# A nanobody on the methionine-rich face of a copper-binding protein

The surface this nanobody covered was largely hydrophobic: a short helix, a proline-containing loop and neighbouring strands rich in methionine, on a copper-binding protein from Pseudomonadota. All structures and binding outcomes here were computed, not measured.

Target: MVSHLREEKSPRTYFDAARPPAAASTPAMPLVQGDVPKVDVAKGLVVLRHDDVLNLAMPPMTMAFDVADSRMFDGLKACDKVSFQAEMVKGKPTVTELEHAAAR

Starting nanobody: QVQLVESGGGLVQPGGSLRLSCVASGFTFSGSVVNWFRQAPGKEREFVAGVITGSGFAYYADSVKGRFTVSRDDAKNTVYLQMNSLKPEDTGVYYCKRFDLTTREYLWGQGTQVTVSS

Co-folded model of the target and the binder:
């Protein structure tokens, strides 16, 4: 199994722009832009001030998310800018991918 | 026959309270995100509050945080918006919107009018 499958078909399912409310203003991009007002490693939470999270129908806002992997906290600090993906995991909005926008 | 029906709107004085209901017909809310939006005359529709039905996780626009509470009653297939300390700027038509987390389909209600005025 070579050459797949990371970019694999999963990302397409939550950016289905065929629905009427989803105007063609956004390409099928998997990551959401935001910044980090606060990190609470002890509680396993990251607070994100984020753009639309389309796969969860969340508008731009600031809220706390769980993280899928505690290593996502590595190097993460308040005021960082990030790109992330979130999903419902165990009934909670959870960051499943995280990249530092300024870290390169 | 899938639909959402909002109710509970009305005329209320500043400082008053109302409770809106959003009732699902023809489906259950399980596996959904239910958002409340509102639209004042001449303005764009704006987000008010939302709830993720499986967990009951709720979230709010800054303009209503501390005054509004969203909740659900799974037995009645209903989502509520409790609005306290109402202000004239809360006036508008309130819509509930359901997003199915599995199918990614949206459904809008027809709206219920809330008027905050002396």
């Amino acid at each position: 199994m070579v050459s797949h499958l990371r970019e694999e078909k999963s990302p397409r399912t939550y950016f289905d722009a065929a629905r009427p409310p989803a105007a063609a203003s956004t390409p099928a991009m998997p990551l959401v832009q935001g910044d980090v007002p606060k990190v609470d490693v002890a509680k396993g939470l990251v607070v994100l001030r984020h753009d639309d999270v389309l796969n969860l129908a969340m508008p731009p806002m600031t809220m706390a998310f769980d993280v899928a992997d505690s290593r996502m906290f590595d190097g993460l600090k308040a005021c960082d800018k990030v790109s992330f993906q979130a999903e419902m995991v165990k009934g909670k909005p959870t960051v499943t991918e995280l990249e530092h926008a300024a870290a390169r | 026959q899938v639909q959402l029906v909002e109710s509970g709107g009305g005329l209320v004085q500043p400082g008053g309270s109302l409770r809106l209901s959003c009732v699902a017909s023809g489906f259950t809310f399980s596996g959904s995100v239910v958002n409340w939006f509102r639209q004042a005359p001449g303005k764009e529709r704006e987000f008010v509050a939302g709830v993720i039905t499986g967990s009951g996780f709720a979230y709010y626009a800054d303009s209503v945080k501390g005054r509004f509470t969203v909740s659900r009653d799974d037995a009645k297939n209903t989502v509520y918006l409790q609005m306290n300390s109402l202000k004239p700027e809360d006036t508008g038509v309130y819509y509930c919107k359901r997003f199915d987390l599995t199918t990614r389909e949206y459904l809008w209600g027809q709206g219920t009018q809330v008027t905050v005025s002396s």

Numbering runs sequentially along each chain, with no antibody scheme. Each candidate was made from the running best and compared with it.

## CDR1 and CDR3 by the helix

The first candidate combined p.Gly31Asn, at a CDR1 position with no steady contact, and p.Phe99Thr in CDR3, where the ring had lain against target Asn55, Leu56 and Ala57. Predicted binding improved, and this became the running best. The pose shifted, with Thr99 touching only Ala57 and Asn31 making no steady contact. A smaller residue at 99 may have let the nanobody settle better, but neither mutation was tested alone.

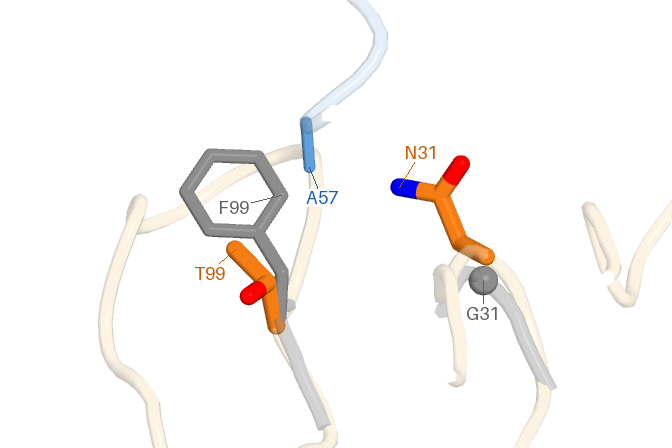
The p.Phe99Thr and p.Gly31Asn mutations with target Ala57, the old binder laid onto the new pose: old side chains gray, new ones orange, target residues blue. Dashes in these pictures mark polar contacts in a single prediction; only those that persist from model to model count as bonds in the text.

## CDR2, the strands and the flanking CDR3

The mutation p.Phe57Tyr added a hydroxyl to a CDR2 ring that sat on target Met63 and Pro93. In this variant, predicted recognition of the target was poorer. Tyr57 kept both partners in a shifted pose, so I suspect the hydroxyl was unwelcome among nonpolar side chains.

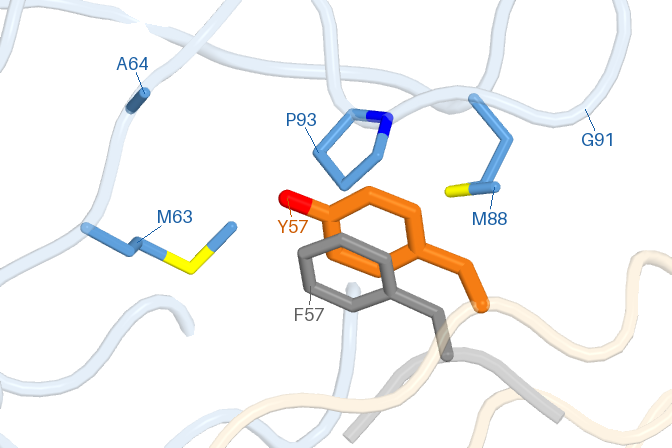
The p.Phe57Tyr mutation with target Met63, Met88 and Pro93.

Next came p.Ser55Asn, p.Leu101Thr and p.Tyr106Met together. Binder Ser55 had rested on target Gly91 and hydrogen-bonded to its backbone, Leu101 had touched target Leu56, and Tyr106 had no steady partner. The variant was expected to lose much affinity. No reliable pose emerged; disturbing contacts in two loops at once may have been too much.

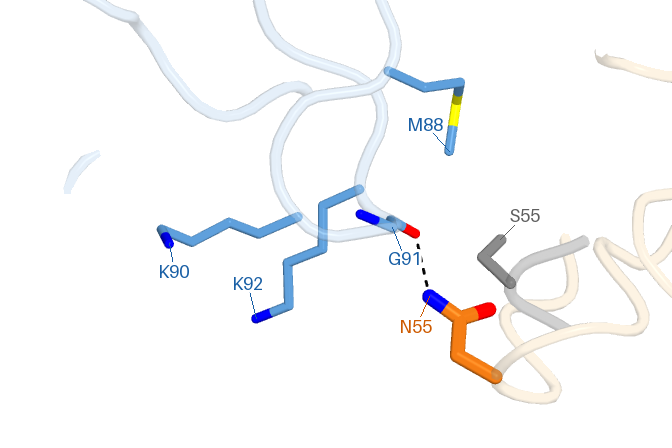
The p.Ser55Asn mutation with target Met88, Lys90 and Gly91.

Binder Tyr59, which p.Tyr59Val replaced, had spanned target Met58, Met61 and Met63. Modelled binding worsened. The nanobody adopted a different pose, with Val59 against target Ala57. Methionines pack well on aromatic faces, and valine probably could not cover the same patch.

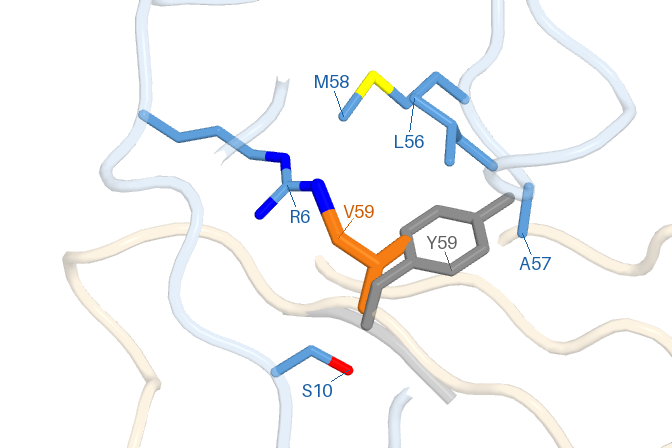
The p.Tyr59Val mutation with target Leu56, Ala57 and Met58, the old binder laid onto the new pose.

The mutation p.Ile52Leu exchanged a binder residue touching target Met88 for its isomer. Recognition was predicted to be poorer. Leu52 still met Met88, but the pose moved, suggesting that the branching of the side chain mattered as well as its hydrophobicity.

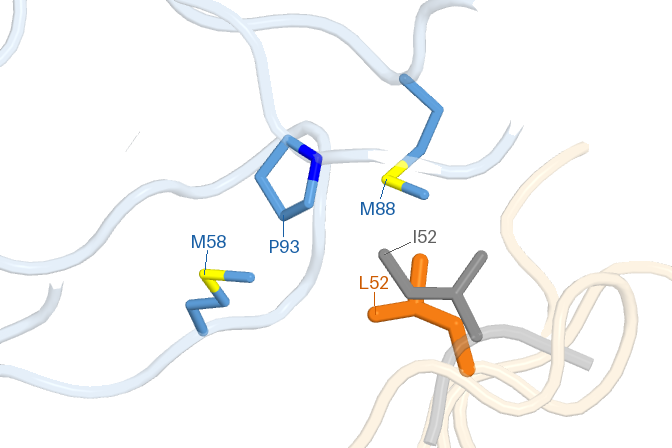
The p.Ile52Leu mutation with target Met58, Met88 and Pro93.

## CDR2 at the target's glycine loop

With p.Ser55Gly, the binder gave up the serine that hydrogen-bonded to target Gly91. The variant was predicted to lose affinity. Gly55 made no steady contact, so the likely cost was losing both bond and packing with nothing in return.

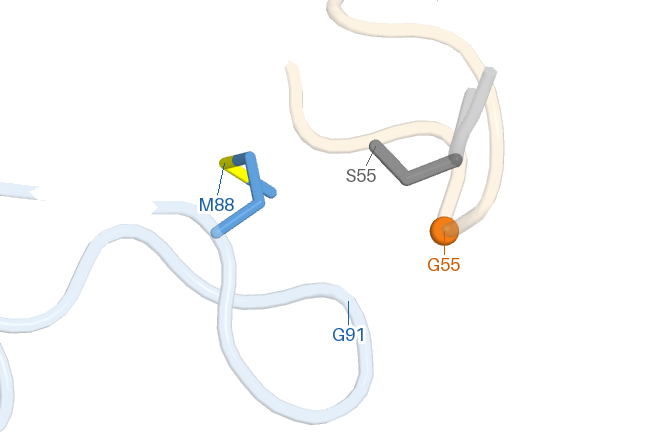
The p.Ser55Gly mutation with target Met88 and Gly91.

The mutation p.Ser55Tyr put an aromatic ring in place of the same serine on Gly91. Computed binding improved, making this the running best. Tyr55 lacked the hydrogen bond but lay against both Gly91 and Met88. Glycine leaves its backbone open to a flat ring, and the broader packing apparently outweighed the lost bond.

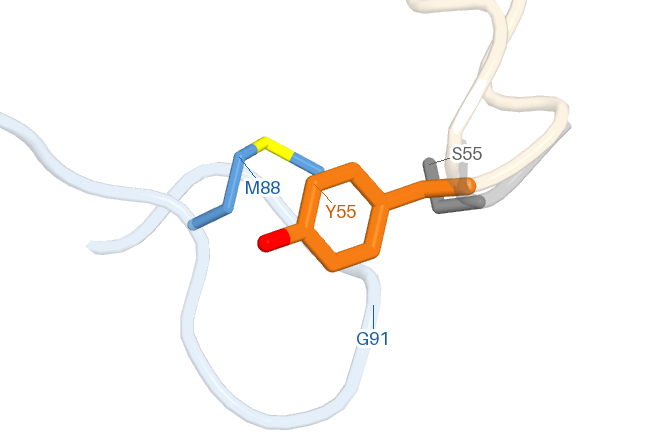
The p.Ser55Tyr mutation with target Met88 and Gly91.

Nearby in CDR2, p.Thr53Val replaced a residue with no steady target contact. Predicted recognition was better, and the mutation was carried forward. The pose shifted, yet Val53 found no steady partner either, so the contacts did not explain the gain.

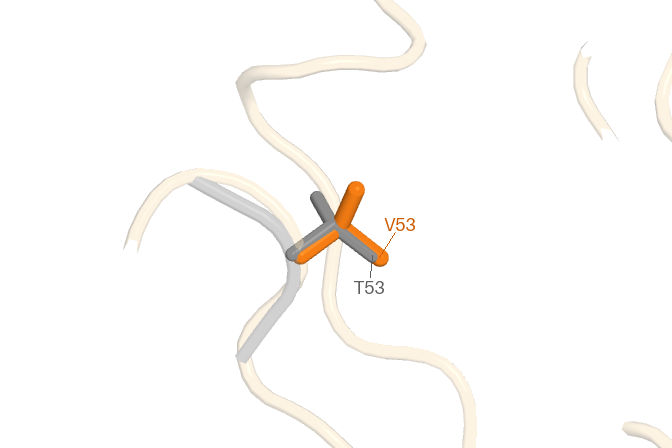
The p.Thr53Val mutation, with no target residue close enough to be drawn.

## Around the helix and the proline-containing loop

One candidate paired p.Val33Met and p.Leu101Lys, at binder positions touching target Ala57 and Leu56, respectively. It was expected to lose a great deal of affinity. In a shifted pose, Met33 reached both Leu56 and Ala57 and binder Phe57 picked up Met88, while Lys101 had no steady partner. Added contacts were evidently not enough. Either crowding at 33 or a charge replacing the leucine could have been responsible.

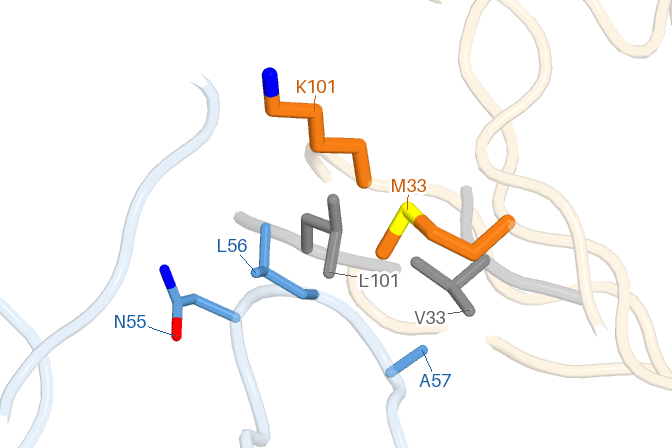
The p.Val33Met and p.Leu101Lys mutations with target Asn55, Leu56 and Ala57.

Another combined p.Asn35Asp, p.Thr99Ser and p.Leu101Glu. Binder Asn35 had hydrogen-bonded to the backbone of target Ala57, Thr99 had touched that alanine, and Leu101 had rested on Leu56. Predicted binding worsened sharply. In a different pose, Asp35 had no steady contact, while Ser99 and Glu101 only grazed target Met61 and Met63, respectively. Acids are costly to bury, and aspartate lacks asparagine's side-chain hydrogen-bond donor, though the individual effects could not be separated.

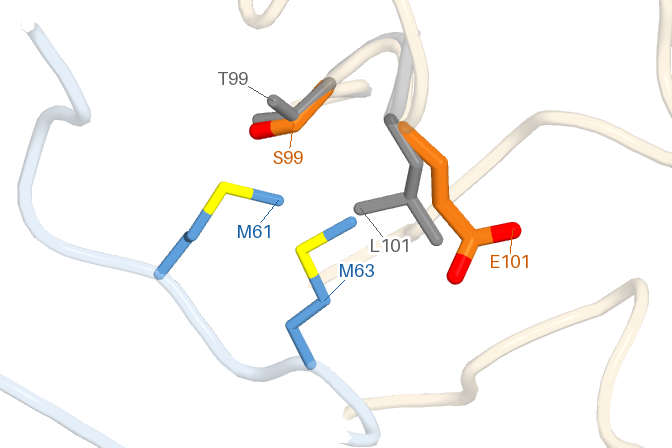
The p.Leu101Glu and p.Thr99Ser mutations with target Met61 and Met63, the old binder laid onto the new pose.

The mutations p.Gly54Ala, p.Thr102Val and p.Arg104Met lay at the periphery: binder Gly54 and Thr102 had no steady contacts, and Arg104 just brushed target Met29. Modelled recognition was better, and all three entered the running best. Ala54 and Val102 stayed without steady partners, Met104 brushed target Leu54, and the shifted pose brought binder Phe57 onto Met88. The gain may have been indirect, through how the loops sat, and could not be assigned to one mutation.

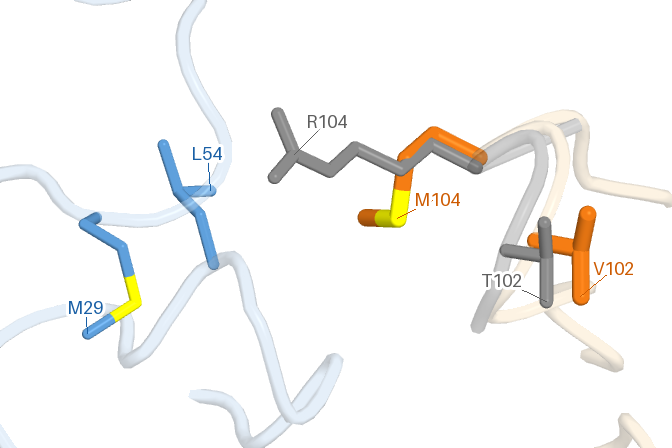
The p.Arg104Met and p.Thr102Val mutations with target Met29 and Leu54.

The mutation p.Asn35Gln lengthened the binder amide that bonded to the Ala57 backbone and now also touched target Pro59. This variant was predicted to lose much affinity. Gln35 kept the hydrogen bond, but the pose shifted and both it and framework Phe37 lost contact with Pro59. The extra methylene probably held the target loop away.

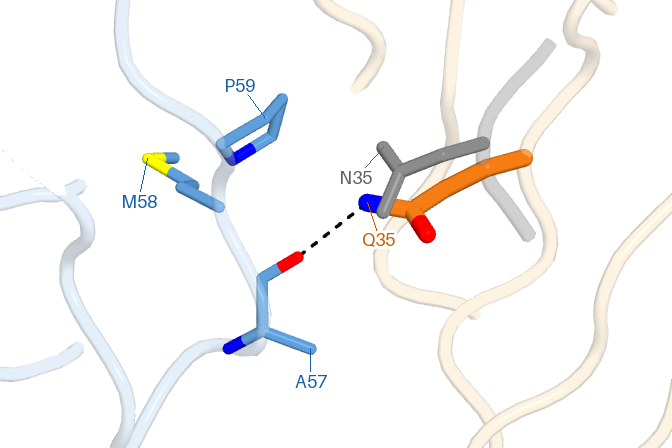
The p.Asn35Gln mutation with target Ala57, Met58 and Pro59.

## The CDR2 aromatics on the methionines

A further candidate carried p.Val33Lys, p.Phe57Gln and p.Tyr59Trp. Binder Val33 had touched target Ala57; Phe57 had covered Met63, Met88 and Pro93; and Tyr59 had lain on Met58 and Met61. Computed binding worsened greatly, and the complex could not be modelled with confidence. Polar groups at two hydrophobic contacts were a plausible cause, leaving the effect of tryptophan unknown.

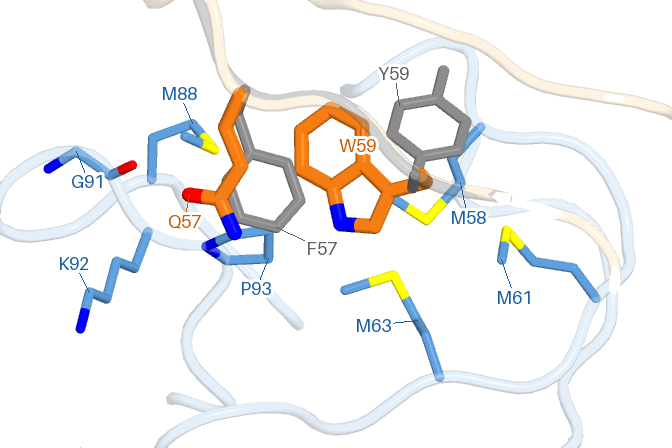
The p.Tyr59Trp and p.Phe57Gln mutations with target Met58, Met61, Met63 and Pro93, laid onto the earlier pose.

Together, p.Tyr55Arg and p.Phe57Leu removed the binder rings lying on target Met88 and Gly91 and on Met63, Met88 and Pro93, respectively. Predicted recognition was far poorer, with no dependable pose. Presumably a flexible cation and a smaller aliphatic group could not reproduce that aromatic surface.

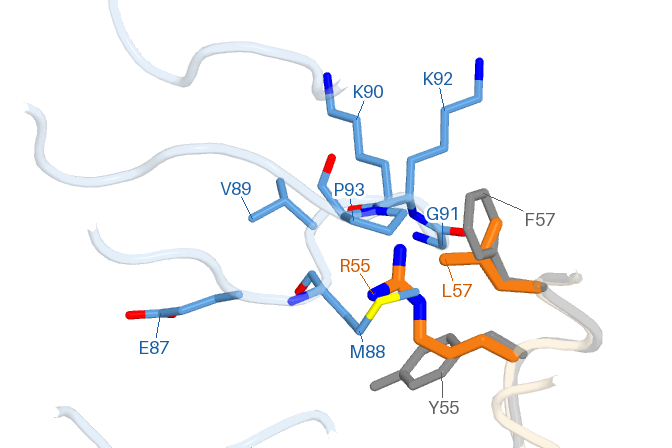
The p.Tyr55Arg and p.Phe57Leu mutations with target Met88, Gly91 and Pro93, laid onto the earlier pose.

Combining p.Tyr55Arg, p.Phe57Trp and p.Tyr59Phe changed those same two rings plus the one on target Met58 and Met61. A large loss of affinity was expected, and the pose was again uncertain. Keeping 57 and 59 aromatic did not suffice. Arginine near target Lys90 and Lys92 was one suspect, and the bulk of tryptophan another.

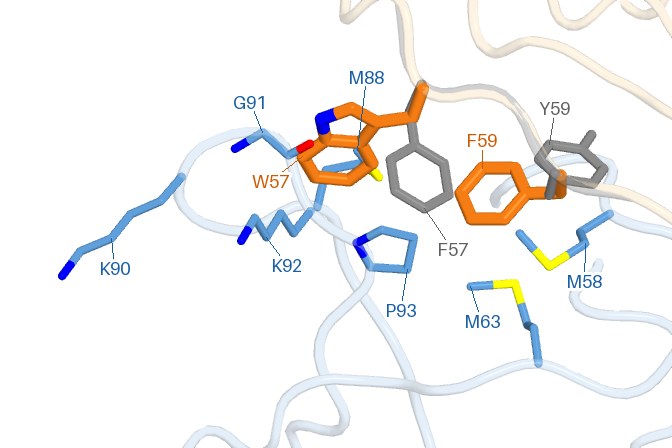
The p.Phe57Trp and p.Tyr59Phe mutations with target Met58, Met63, Met88 and Pro93, laid onto the earlier pose.

On its own, p.Phe57Ile replaced the binder ring on target Met63, Met88 and Pro93. Predicted binding worsened markedly, and no trustworthy pose was found. Taken with the tyrosine result, this suggested that the site needed a group both flat and nonpolar.

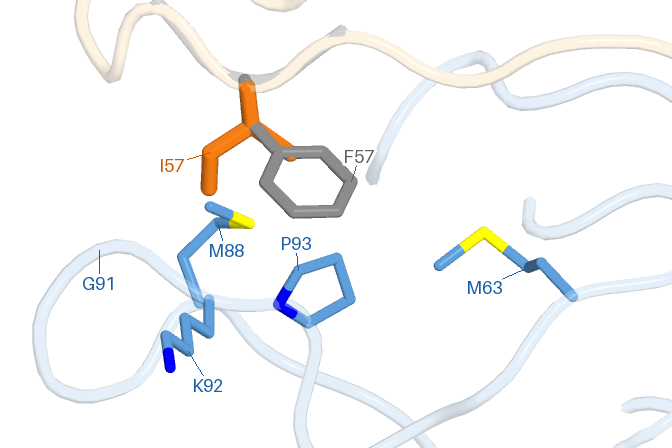
The p.Phe57Ile mutation with target Met63, Met88 and Pro93, laid onto the earlier pose.

The mutation p.Tyr55Ile made a similar exchange at the binder ring on target Met88 and Gly91. Modelled recognition was much poorer. Ile55 reached both residues in a shifted pose, so the list of partners did not explain the loss. A branched side chain probably fitted less well than a ring, or strained the CDR2 loop.

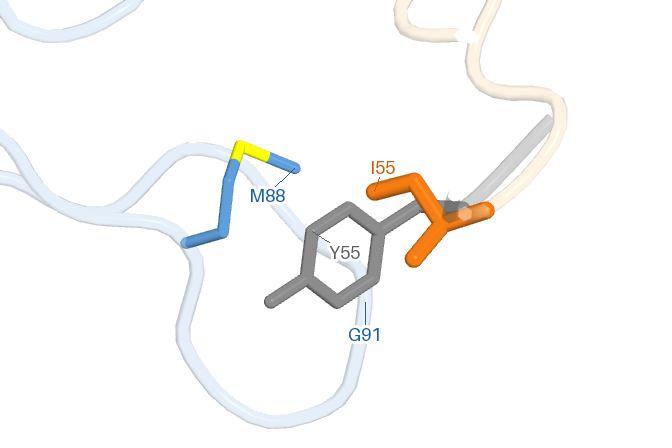
The p.Tyr55Ile mutation with target Met88 and Gly91.

## The whole interface

The best design carried p.Gly31Asn, p.Thr53Val, p.Gly54Ala, p.Ser55Tyr, p.Phe99Thr, p.Thr102Val and p.Arg104Met. It was predicted to bind far better than the starting nanobody, with a confidently modelled interface.

Final nanobody: QVQLVESGGGLVQPGGSLRLSCVASGFTFSNSVVNWFRQAPGKEREFVAGVIVAYGFAYYADSVKGRFTVSRDDAKNTVYLQMNSLKPEDTGVYYCKRTDLVTMEYLWGQGTQVTVSS

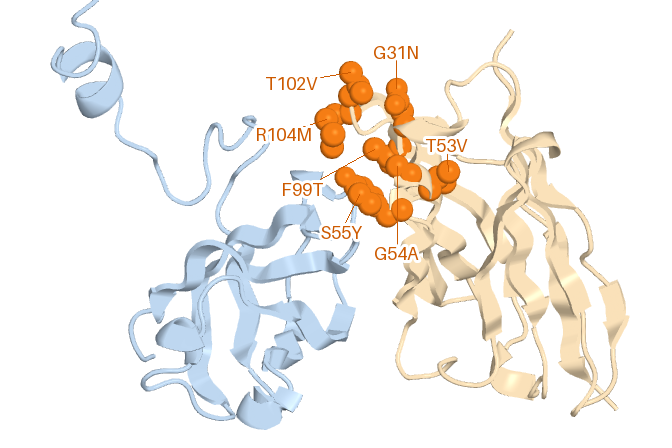
The final complex, with the target pale blue, the binder pale orange and side chains that differ from the start as orange spheres.

On the target's strands and glycine loop, the predictions favored closely fitted CDR2 side chains: Tyr55 on Met88 and Gly91, Phe57 on Met63, Met88 and Pro93, Tyr59 on Met58 and Met61, and Ile52 on Met88.

At the helix and adjoining loop, they favored the short amide of binder Asn35, which bonded to the Ala57 backbone while leaving Pro59 against framework Phe37 and Phe47. Compact Val33 and Thr99 on Ala57, and hydrophobic Leu101 on Leu56, completed the site, although those positions were changed only in combinations. Small nonpolar substitutions outside the main contacts also accompanied predicted gains.

The predictions argued against replacing the CDR2 rings with aliphatic residues, adding a hydroxyl at binder position 57, swapping Ile52 for leucine or lengthening Asn35. Every candidate that put a charge at a contact position also fared much worse, though always alongside other mutations.